Fitting a small helical binder to an ABM domain

The surface this binder covers combines a helical face with neighboring strands, and it mixes hydrophobic side chains with charged ones. It belongs to an ABM domain-containing protein from Pseudonocardiaceae, and the design placed against it is a 92-residue minibinder. Nothing here is measured: the structures and every effect on binding are computed predictions.

Target sequence: MIFIALKAKIRPEKRDEWLKGIAQYTADVNAEPGNISFEYFESTEHPNEFAILEAFVDSAAGEAHVAMDHVKKFFEWMPYQVAERPKIIYQELDGWNDMAEVTPAE

Starting binder: SVYEDLAEYLKENGVKEKSPEEIEKLIDEFFERVKKEFPEYKEELEAAAFMSSMMFIFFVKPKKSAASISKFLAMLESMPSKVPSVLRIALQ

Backbone model:
Amino acid sequence: MIFIALKAKIRPEKRDEWLKGIAQYTADVNAEPGNISFEYFESTEHPNEFAILEAFVDSAAGEAHVAMDHVKKFFEWMPYQVAERPKIIYQELDGWNDMAEVTPAE
Amino acid sequence: SVYEDLAEYLKENGVKEKSPEEIEKLIDEFFERVKKEFPEYKEELEAAAFMSSMMFIFFVKPKKSAASISKFLAMLESMPSKVPSVLRIALQ
Repeated sequence: MIFIALKAKIRPEKRDEWLKGIAQYTADVNAEPGNISFEYFESTEHPNEFAILEAFVDSAAGEAHVAMDHVKKFFEWMPYQVAERPKIIYQELDGWNDMAEVTPAE
Repeated sequence: SVYEDLAEYLKENGVKEKSPEEIEKLIDEFFERVKKEFPEYKEELEAAAFMSSMMFIFFVKPKKSAASISKFLAMLESMPSKVPSVLRIALQ
């Protein structure tokens, strides 16, 4: 599994446009055959600071992802949304695991 | 396209003999130079830089090889761009 975490600060005046755009992009990425997940989150403590968590089945799925038209359009649009350059990490992983130490209390 | 110019820049700098970290620096260096020279294309060049970094992450960073570098360069050379070839502009 290829795992990606991205952090972005969105221009306050672009917030409404950003939320519409990232919702559509989420739908487009989730429709890709090799996408395991694409999820976005906003910081509760820092408005307009977002994290994006992505997962793809393998490197070939990631190669297909970056070749898609909706990905090219997203990266042409994203510079107009962000207040500064986003930060990104990536890792090849086996996936998510349950935390054995934490079970919901009854 | 600017992606074709990046591909040429990387080839001229011996990309197949560079570490992934060195290749990332070459990509950053290319776009910083081009943004400085052509400020009228700043946002388009930032988009191209993000896209180039994503292609590098998916094509090369999992396992660098001569084949993965060749796939990455071929992808760059096939990319459409709103930014014209800046090397040709700079040579004029």

At the start, the binder's third helix supplies most of the interface. Each candidate makes substitutions in the best binder so far, called the reference, and is compared with it. Substitutions carry forward only when a candidate becomes the new reference.

Do F58Y and F59H together weaken binding? Result: Yes, predicted binding falls. In the starting binder, F58 lies among target I2, I4, F56, G62, H65 and V66, while its neighbor F59 meets target E63 and V66. Both replacements are more polar, which may suit this largely hydrophobic patch poorly, but the candidate cannot be placed reliably enough to tell.

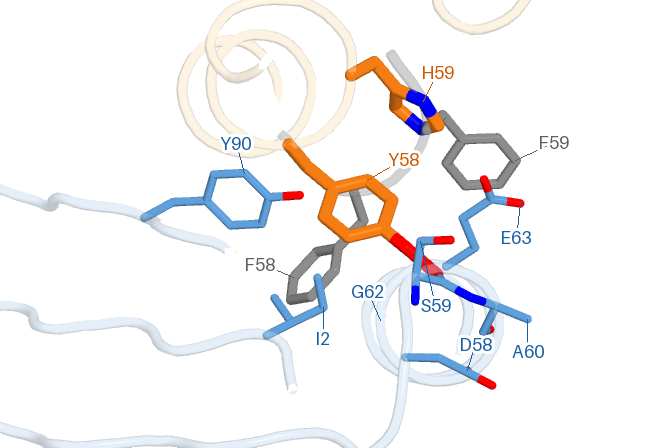
F58Y and F59H, with old side chains in gray, new ones in orange and target residues in blue, including I2, G62, E63 and Y90. Throughout, dashed lines are the polar contacts of just the one model drawn; the text follows the consensus of the predictions, so the two can differ.

Is F58M with K61P bad news for binding? Result: No, the prediction is neutral. Binder M58 keeps the ring's contacts with target I4, F56, G62 and V66 but loses I2 and H65. Binder P61 rests on target Y90, as the lysine does. A flexible hydrophobic side chain seems a workable stand-in at position 58.

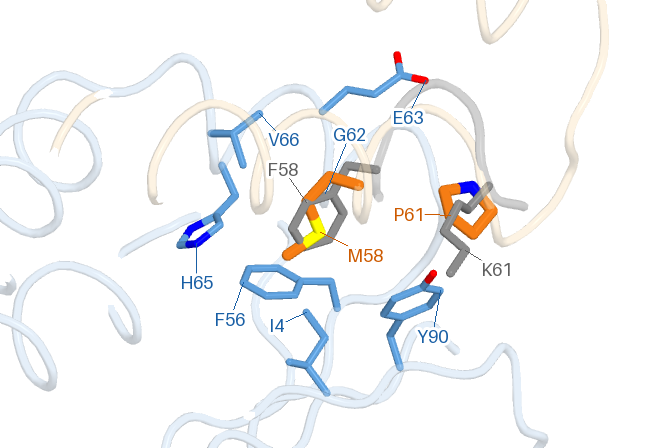
F58M and K61P beside target I4, F56, G62, V66 and Y90.

Is the E44T candidate a tighter or looser binder than the reference? Result: Neither; its computed affinity is about the same. Glutamate and threonine at this third-helix position both only graze target Y80, so there is probably little to gain or lose.

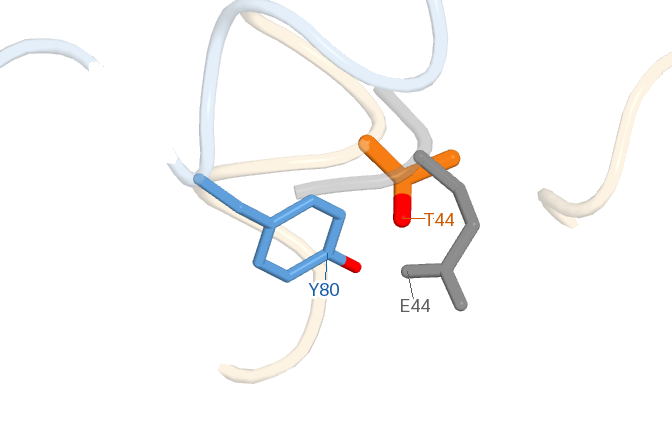
E44T beside target Y80.

After M51Y and P62G, does binding go down? Result: No, predicted binding rises sharply, and this becomes the reference. Like the methionine, binder Y51 lies against target K72 and F75, but it also reaches E76 and forms a hydrogen bond to the backbone of target V66. Tyrosine offers both a broad ring and a polar tip, which plausibly suits this site.

At the end of the same helix, binder G62 gives up the proline's contact with target S59. Elsewhere, binder Y3 gains a hydrogen bond to target E76, binder E43 gains a backbone hydrogen bond with target Y80, and binder E32 loses its salt bridge to target R85. The credit cannot be divided between the two substitutions.

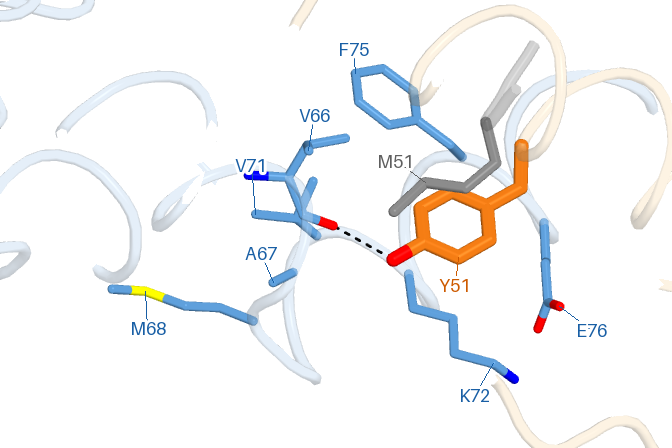
M51Y among target V66, V71, K72, F75 and E76.

Does M54V weaken or strengthen the binder's grip? Result: It strengthens the predicted grip, and V54 joins the reference. In the middle of the third helix, methionine touches target F75 and I88, whereas valine touches only F75. The contacts alone do not explain the gain, though a compact side chain may fit more easily and lose less freedom on binding.

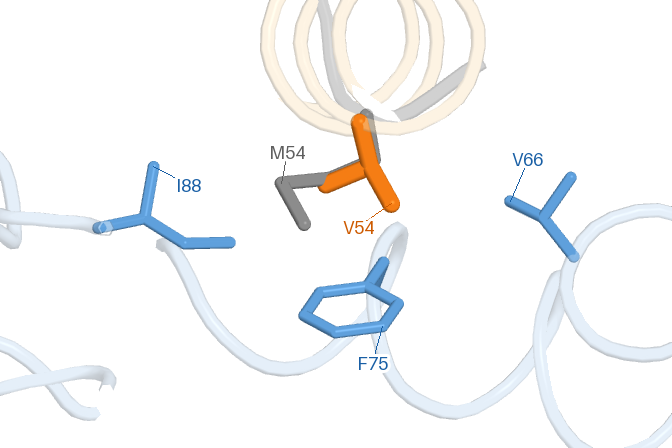
M54V near target V66, F75 and I88.

Does E8K weaken binding? Result: No, modelled binding looks unaffected. This position in the binder's first helix makes no lasting contact with the target before or after, which probably explains why reversing its charge is tolerated.

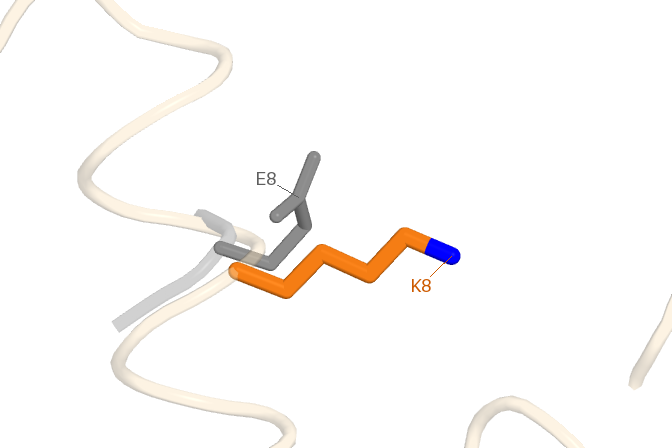
E8K, with no target residue close enough to draw.

Do A47I and Y51E spell trouble for binding? Result: Yes, predicted binding suffers badly. In the reference, binder A47 sits against target E76, and binder Y51 bonds to the target backbone a turn away. The candidate has no dependable placement, so its contacts are unknown. Isoleucine may crowd the interface, and glutamate would bring a negative charge near target F75 and E76.

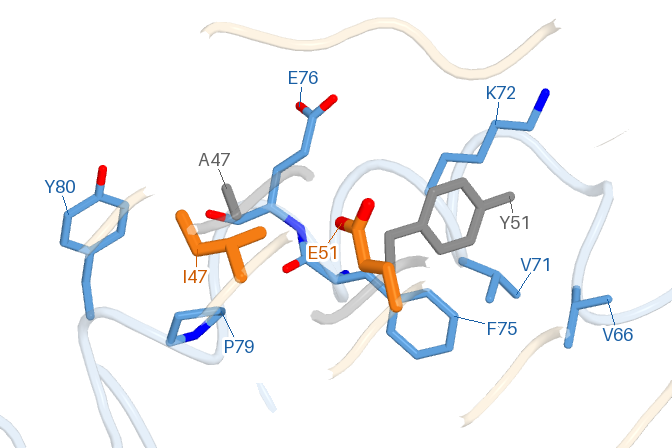
A47I and Y51E near target V66, K72, F75 and E76.

Do E43V and I57Y make a tighter or looser binder? Result: Looser, by prediction. Binder V43 keeps both the packing and the backbone hydrogen bond with target Y80. Further along the helix, binder I57 touches I88 and Y90 on a target strand, but tyrosine retains only I88. That loss may contribute, even though binder K63 gains a salt bridge to target E63.

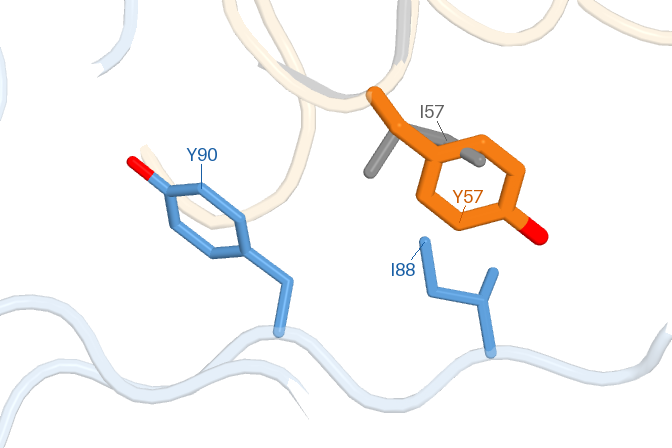
I57Y beside target I88 and Y90.

Does binding drop after M55W and M79D? Result: Yes, the computed drop is large. Binder M55 only brushes target V66, while tryptophan presses against it and hydrogen bonds to its backbone. In a binder loop, D79 keeps the methionine's contact with target K72 and adds a salt bridge, although neighboring binder P80 loses its hold on that lysine. These mostly favorable contacts do not explain the result; tryptophan's bulk or the cost of stripping water from aspartate might.

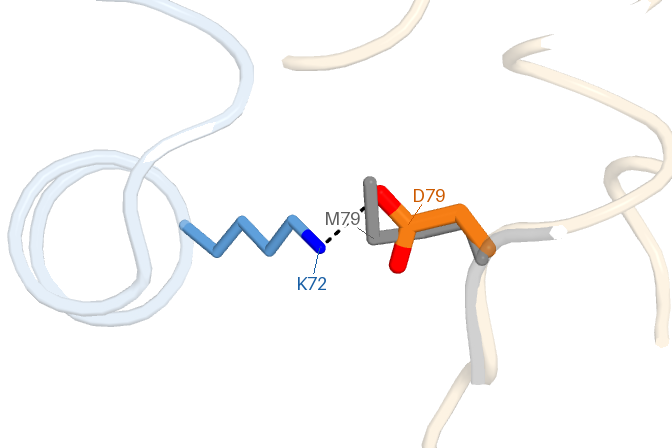
M79D beside target K72.

Does F58Y alone loosen or tighten the grip? Result: Neither; the expected grip is essentially unchanged. Both rings contact target I4, G62, H65, V66 and Y90, so the site appears to have room for a hydroxyl. This points toward F59H as the problem in the first candidate, although the reference has changed since then.

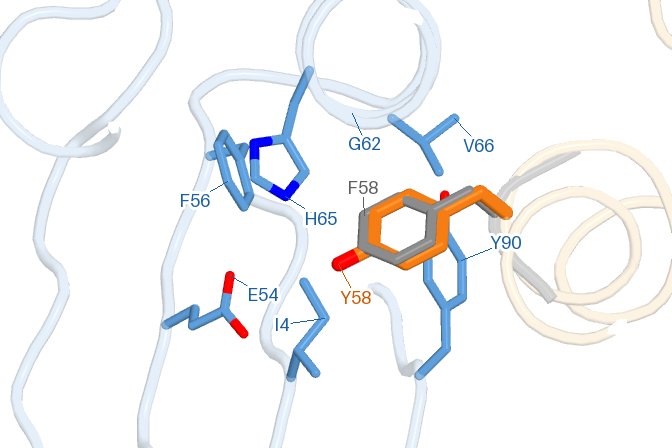
F58Y among target I4, G62, H65, V66 and Y90.

Do F50A and Y51L weaken binding? Result: Yes, greatly, in the prediction. Binder F50 spreads across target F75, M78, P79 and P86, a hydrophobic patch that alanine hardly reaches. Binder L51 still meets target K72 and F75 but cannot make the tyrosine's hydrogen bond to V66. The bond from binder Y3 to target E76 also disappears, so lost packing and lost polar contacts may both matter.

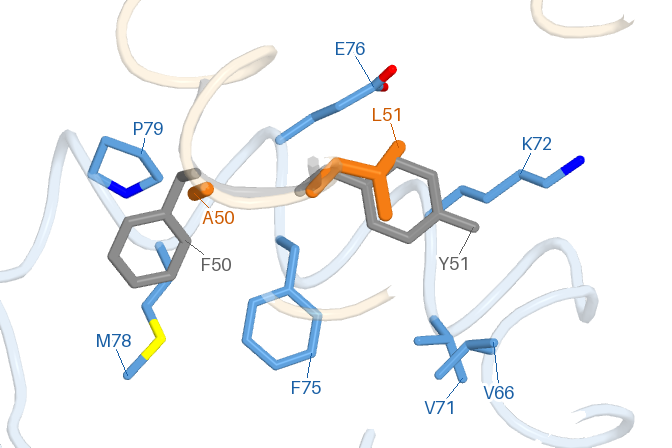
F50A and Y51L near target V66, K72, F75, M78 and P79.

Is F50V with Y51W bad news for binding? Result: Yes, modelled binding is far weaker. Binder V50 holds target F75 and P79 but misses M78 and P86. Despite its size, binder W51 keeps only target K72 and makes no bond to V66. Binder Y3 and E43 lose their hydrogen bonds too. In this pairing, a larger ring does not reproduce what tyrosine does.

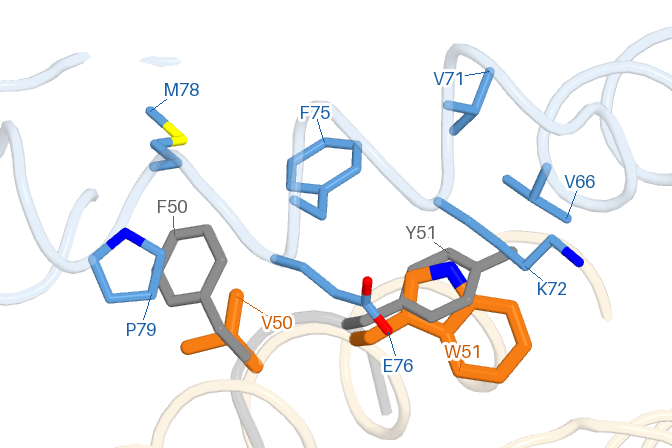
F50V and Y51W near target V66, K72, F75, M78 and P79.

With Y51M and G62I, is the binder tighter or looser than the reference? Result: It is predicted to be much looser. Restoring methionine removes the bond to target V66, and the hydrogen bonds from binder Y3 and E43 vanish again. Binder I62 gains contact with target I2 and Y90, and binder K61 bonds to Y90, while binder F58 loses touch with it. The pattern supports a role for the binder's Y51, but replacing the glycine may also be costly.

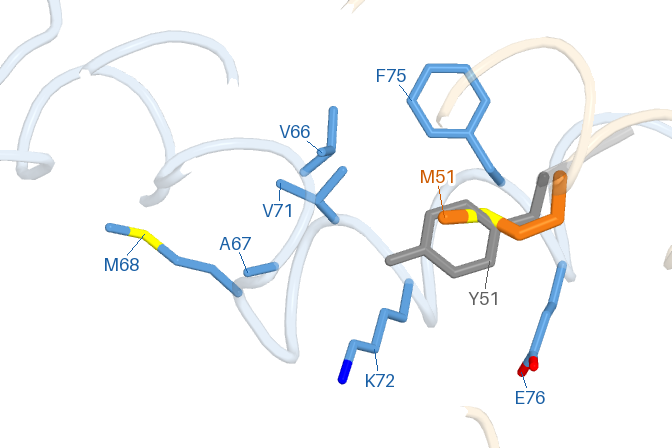
Y51M among target V66, V71, K72, F75 and E76.

After F50L and A90L, does binding go down? Result: No, computed binding goes up, and both substitutions enter the reference. Binder L50 keeps target F75, M78 and P79 while letting go of P86, so it covers more of the patch than alanine or valine. Position 90, in the binder's fifth helix, has no stable target contact either way. Binder E43 loses its backbone bond with target Y80, and binder Y51 its contact with target E76. The contacts leave the gain unexplained, and either leucine could be responsible.

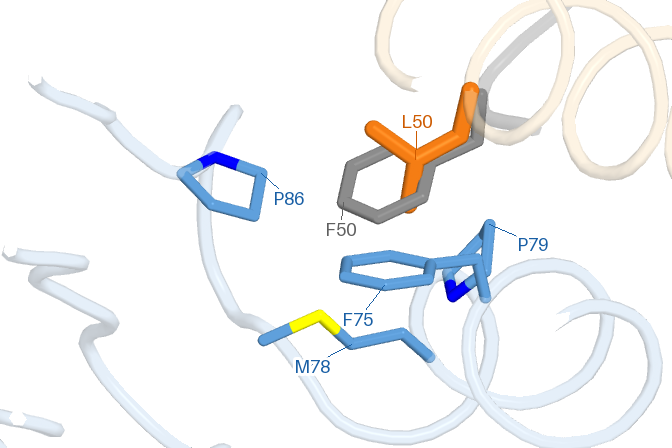
F50L beside target F75, M78, P79 and P86.

Do G62A and S70K weaken or strengthen the grip? Result: They weaken the predicted grip a great deal. Binder A62 only skims target I2, Y90 and E92, and position 70 in the fourth helix makes no persistent contact before or after. Binder F58 trades target Y90 for F56, while binder K61 settles against Y90. A similar shift around Y90 accompanies G62I, hinting that glycine allows a better local fit, though S70K cannot be excluded.

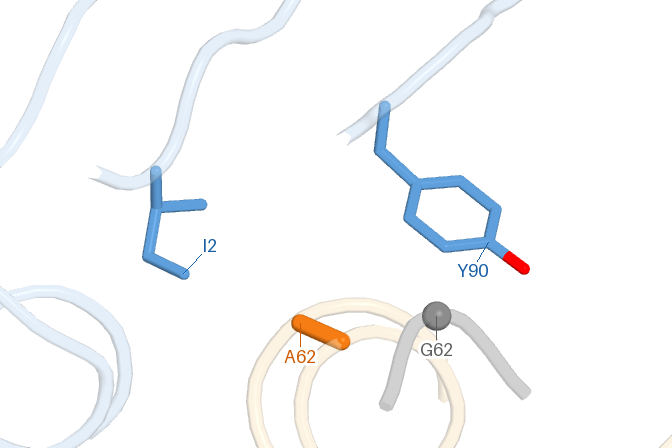
G62A near target I2 and Y90.

Do I57Y and K64D weaken binding? Result: Yes, the expected loss is large. Binder Y57 again lies on target I88 and gives up the isoleucine's contact with Y90. In the following binder loop, K64 lightly touches target Q91 and E92, whereas aspartate makes no regular contact. Losing Y90 and placing a negative charge near E92 could both hurt, despite a new hydrogen bond from binder K63 to target S59.

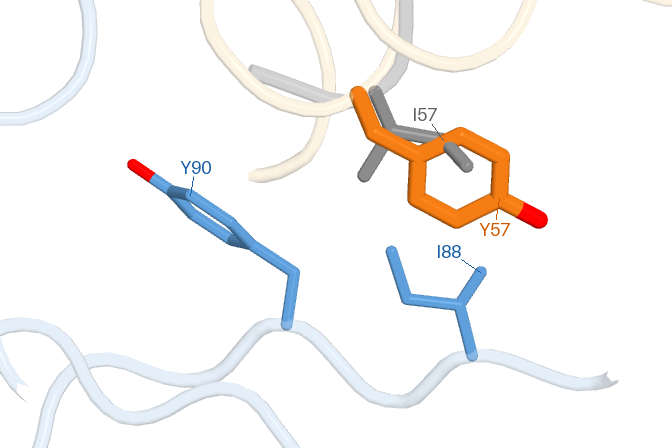
I57Y beside target I88 and Y90.

Does A47T spell trouble for binding? Result: Yes, predicted binding falls steeply. Threonine sits against target E76 just as alanine does, and binder E43 even gains a hydrogen bond to target Y80, so the contacts offer no clear cause. The space may be too tight for a branched side chain, which would also fit the earlier candidate containing A47I.

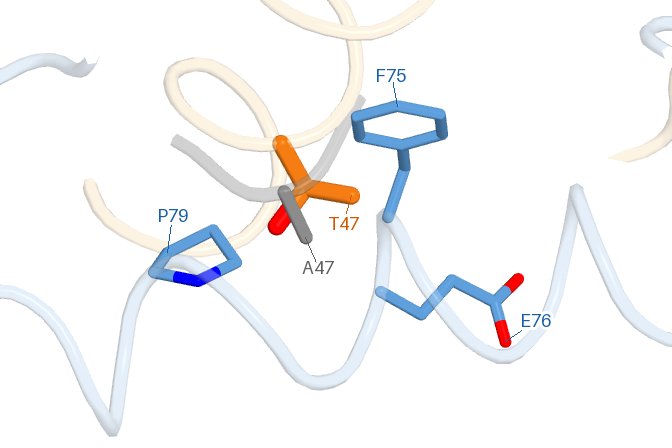
A47T near target F75, E76 and P79.

Is the Y3S candidate a tighter or looser binder? Result: Much looser, as modelled. Tyrosine reaches from the binder's first helix to hydrogen bond with target E76. Serine also has a hydroxyl but appears too short to deliver it, and a new bond from binder E43 to target Y80 does not compensate. The lost ring may also help support the binder's own fold.

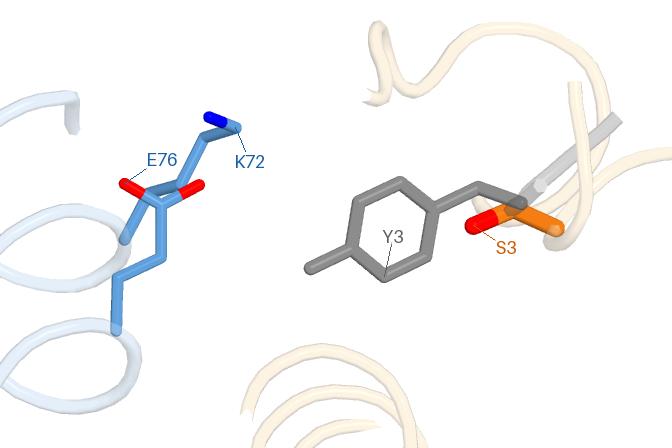
Y3S near target K72 and E76.

The best design overall carries F50L, M51Y, M54V, P62G and A90L. It is predicted to bind far better than the starting design, and its interface is modelled with confidence.

Final binder: SVYEDLAEYLKENGVKEKSPEEIEKLIDEFFERVKKEFPEYKEELEAAALYSSVMFIFFVKGKKSAASISKFLAMLESMPSKVPSVLRILLQ

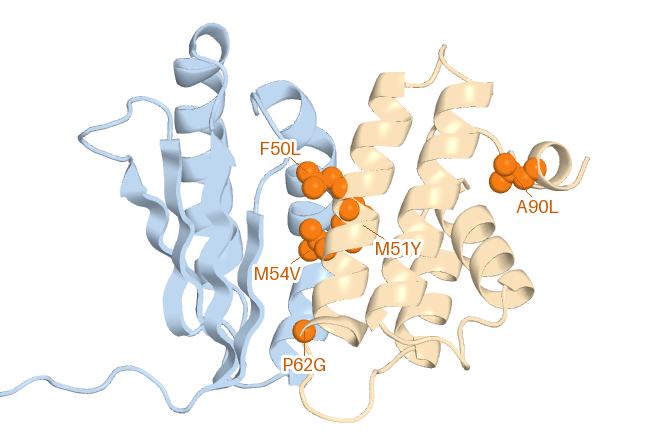
The whole final complex, with the target in pale blue, the binder in pale orange and side chains that differ from the start as orange spheres.

For this target, the predictions favor a helix with a hydrophobic face of carefully sized side chains. Binder L50 covers target F75, M78 and P79, a compact V54 meets target F75, and I57 rests on target Y90. Binder position 58 accepts phenylalanine, tyrosine or, in one pairing, methionine near target I4 and V66, while binder F59 covers target E63 and V66. Around this core, binder K63 and K71 form salt bridges with target E63, though no candidate tests them.

The predictions also favor tyrosine at binder position 3, reaching target E76, and at position 51, bonding to the backbone of target V66, along with alanine at 47 and glycine at 62. The evidence is cleanest for binder Y3, A47 and V54, each tested by a single substitution. The changes to avoid are shortening position 3 and adding a branched side chain at 47. On the less certain evidence of paired substitutions, the predictions also argue against replacing the binder's Y51 or G62, shrinking position 50 below leucine, putting tyrosine at 57 or histidine at 59, and combining M55W with M79D.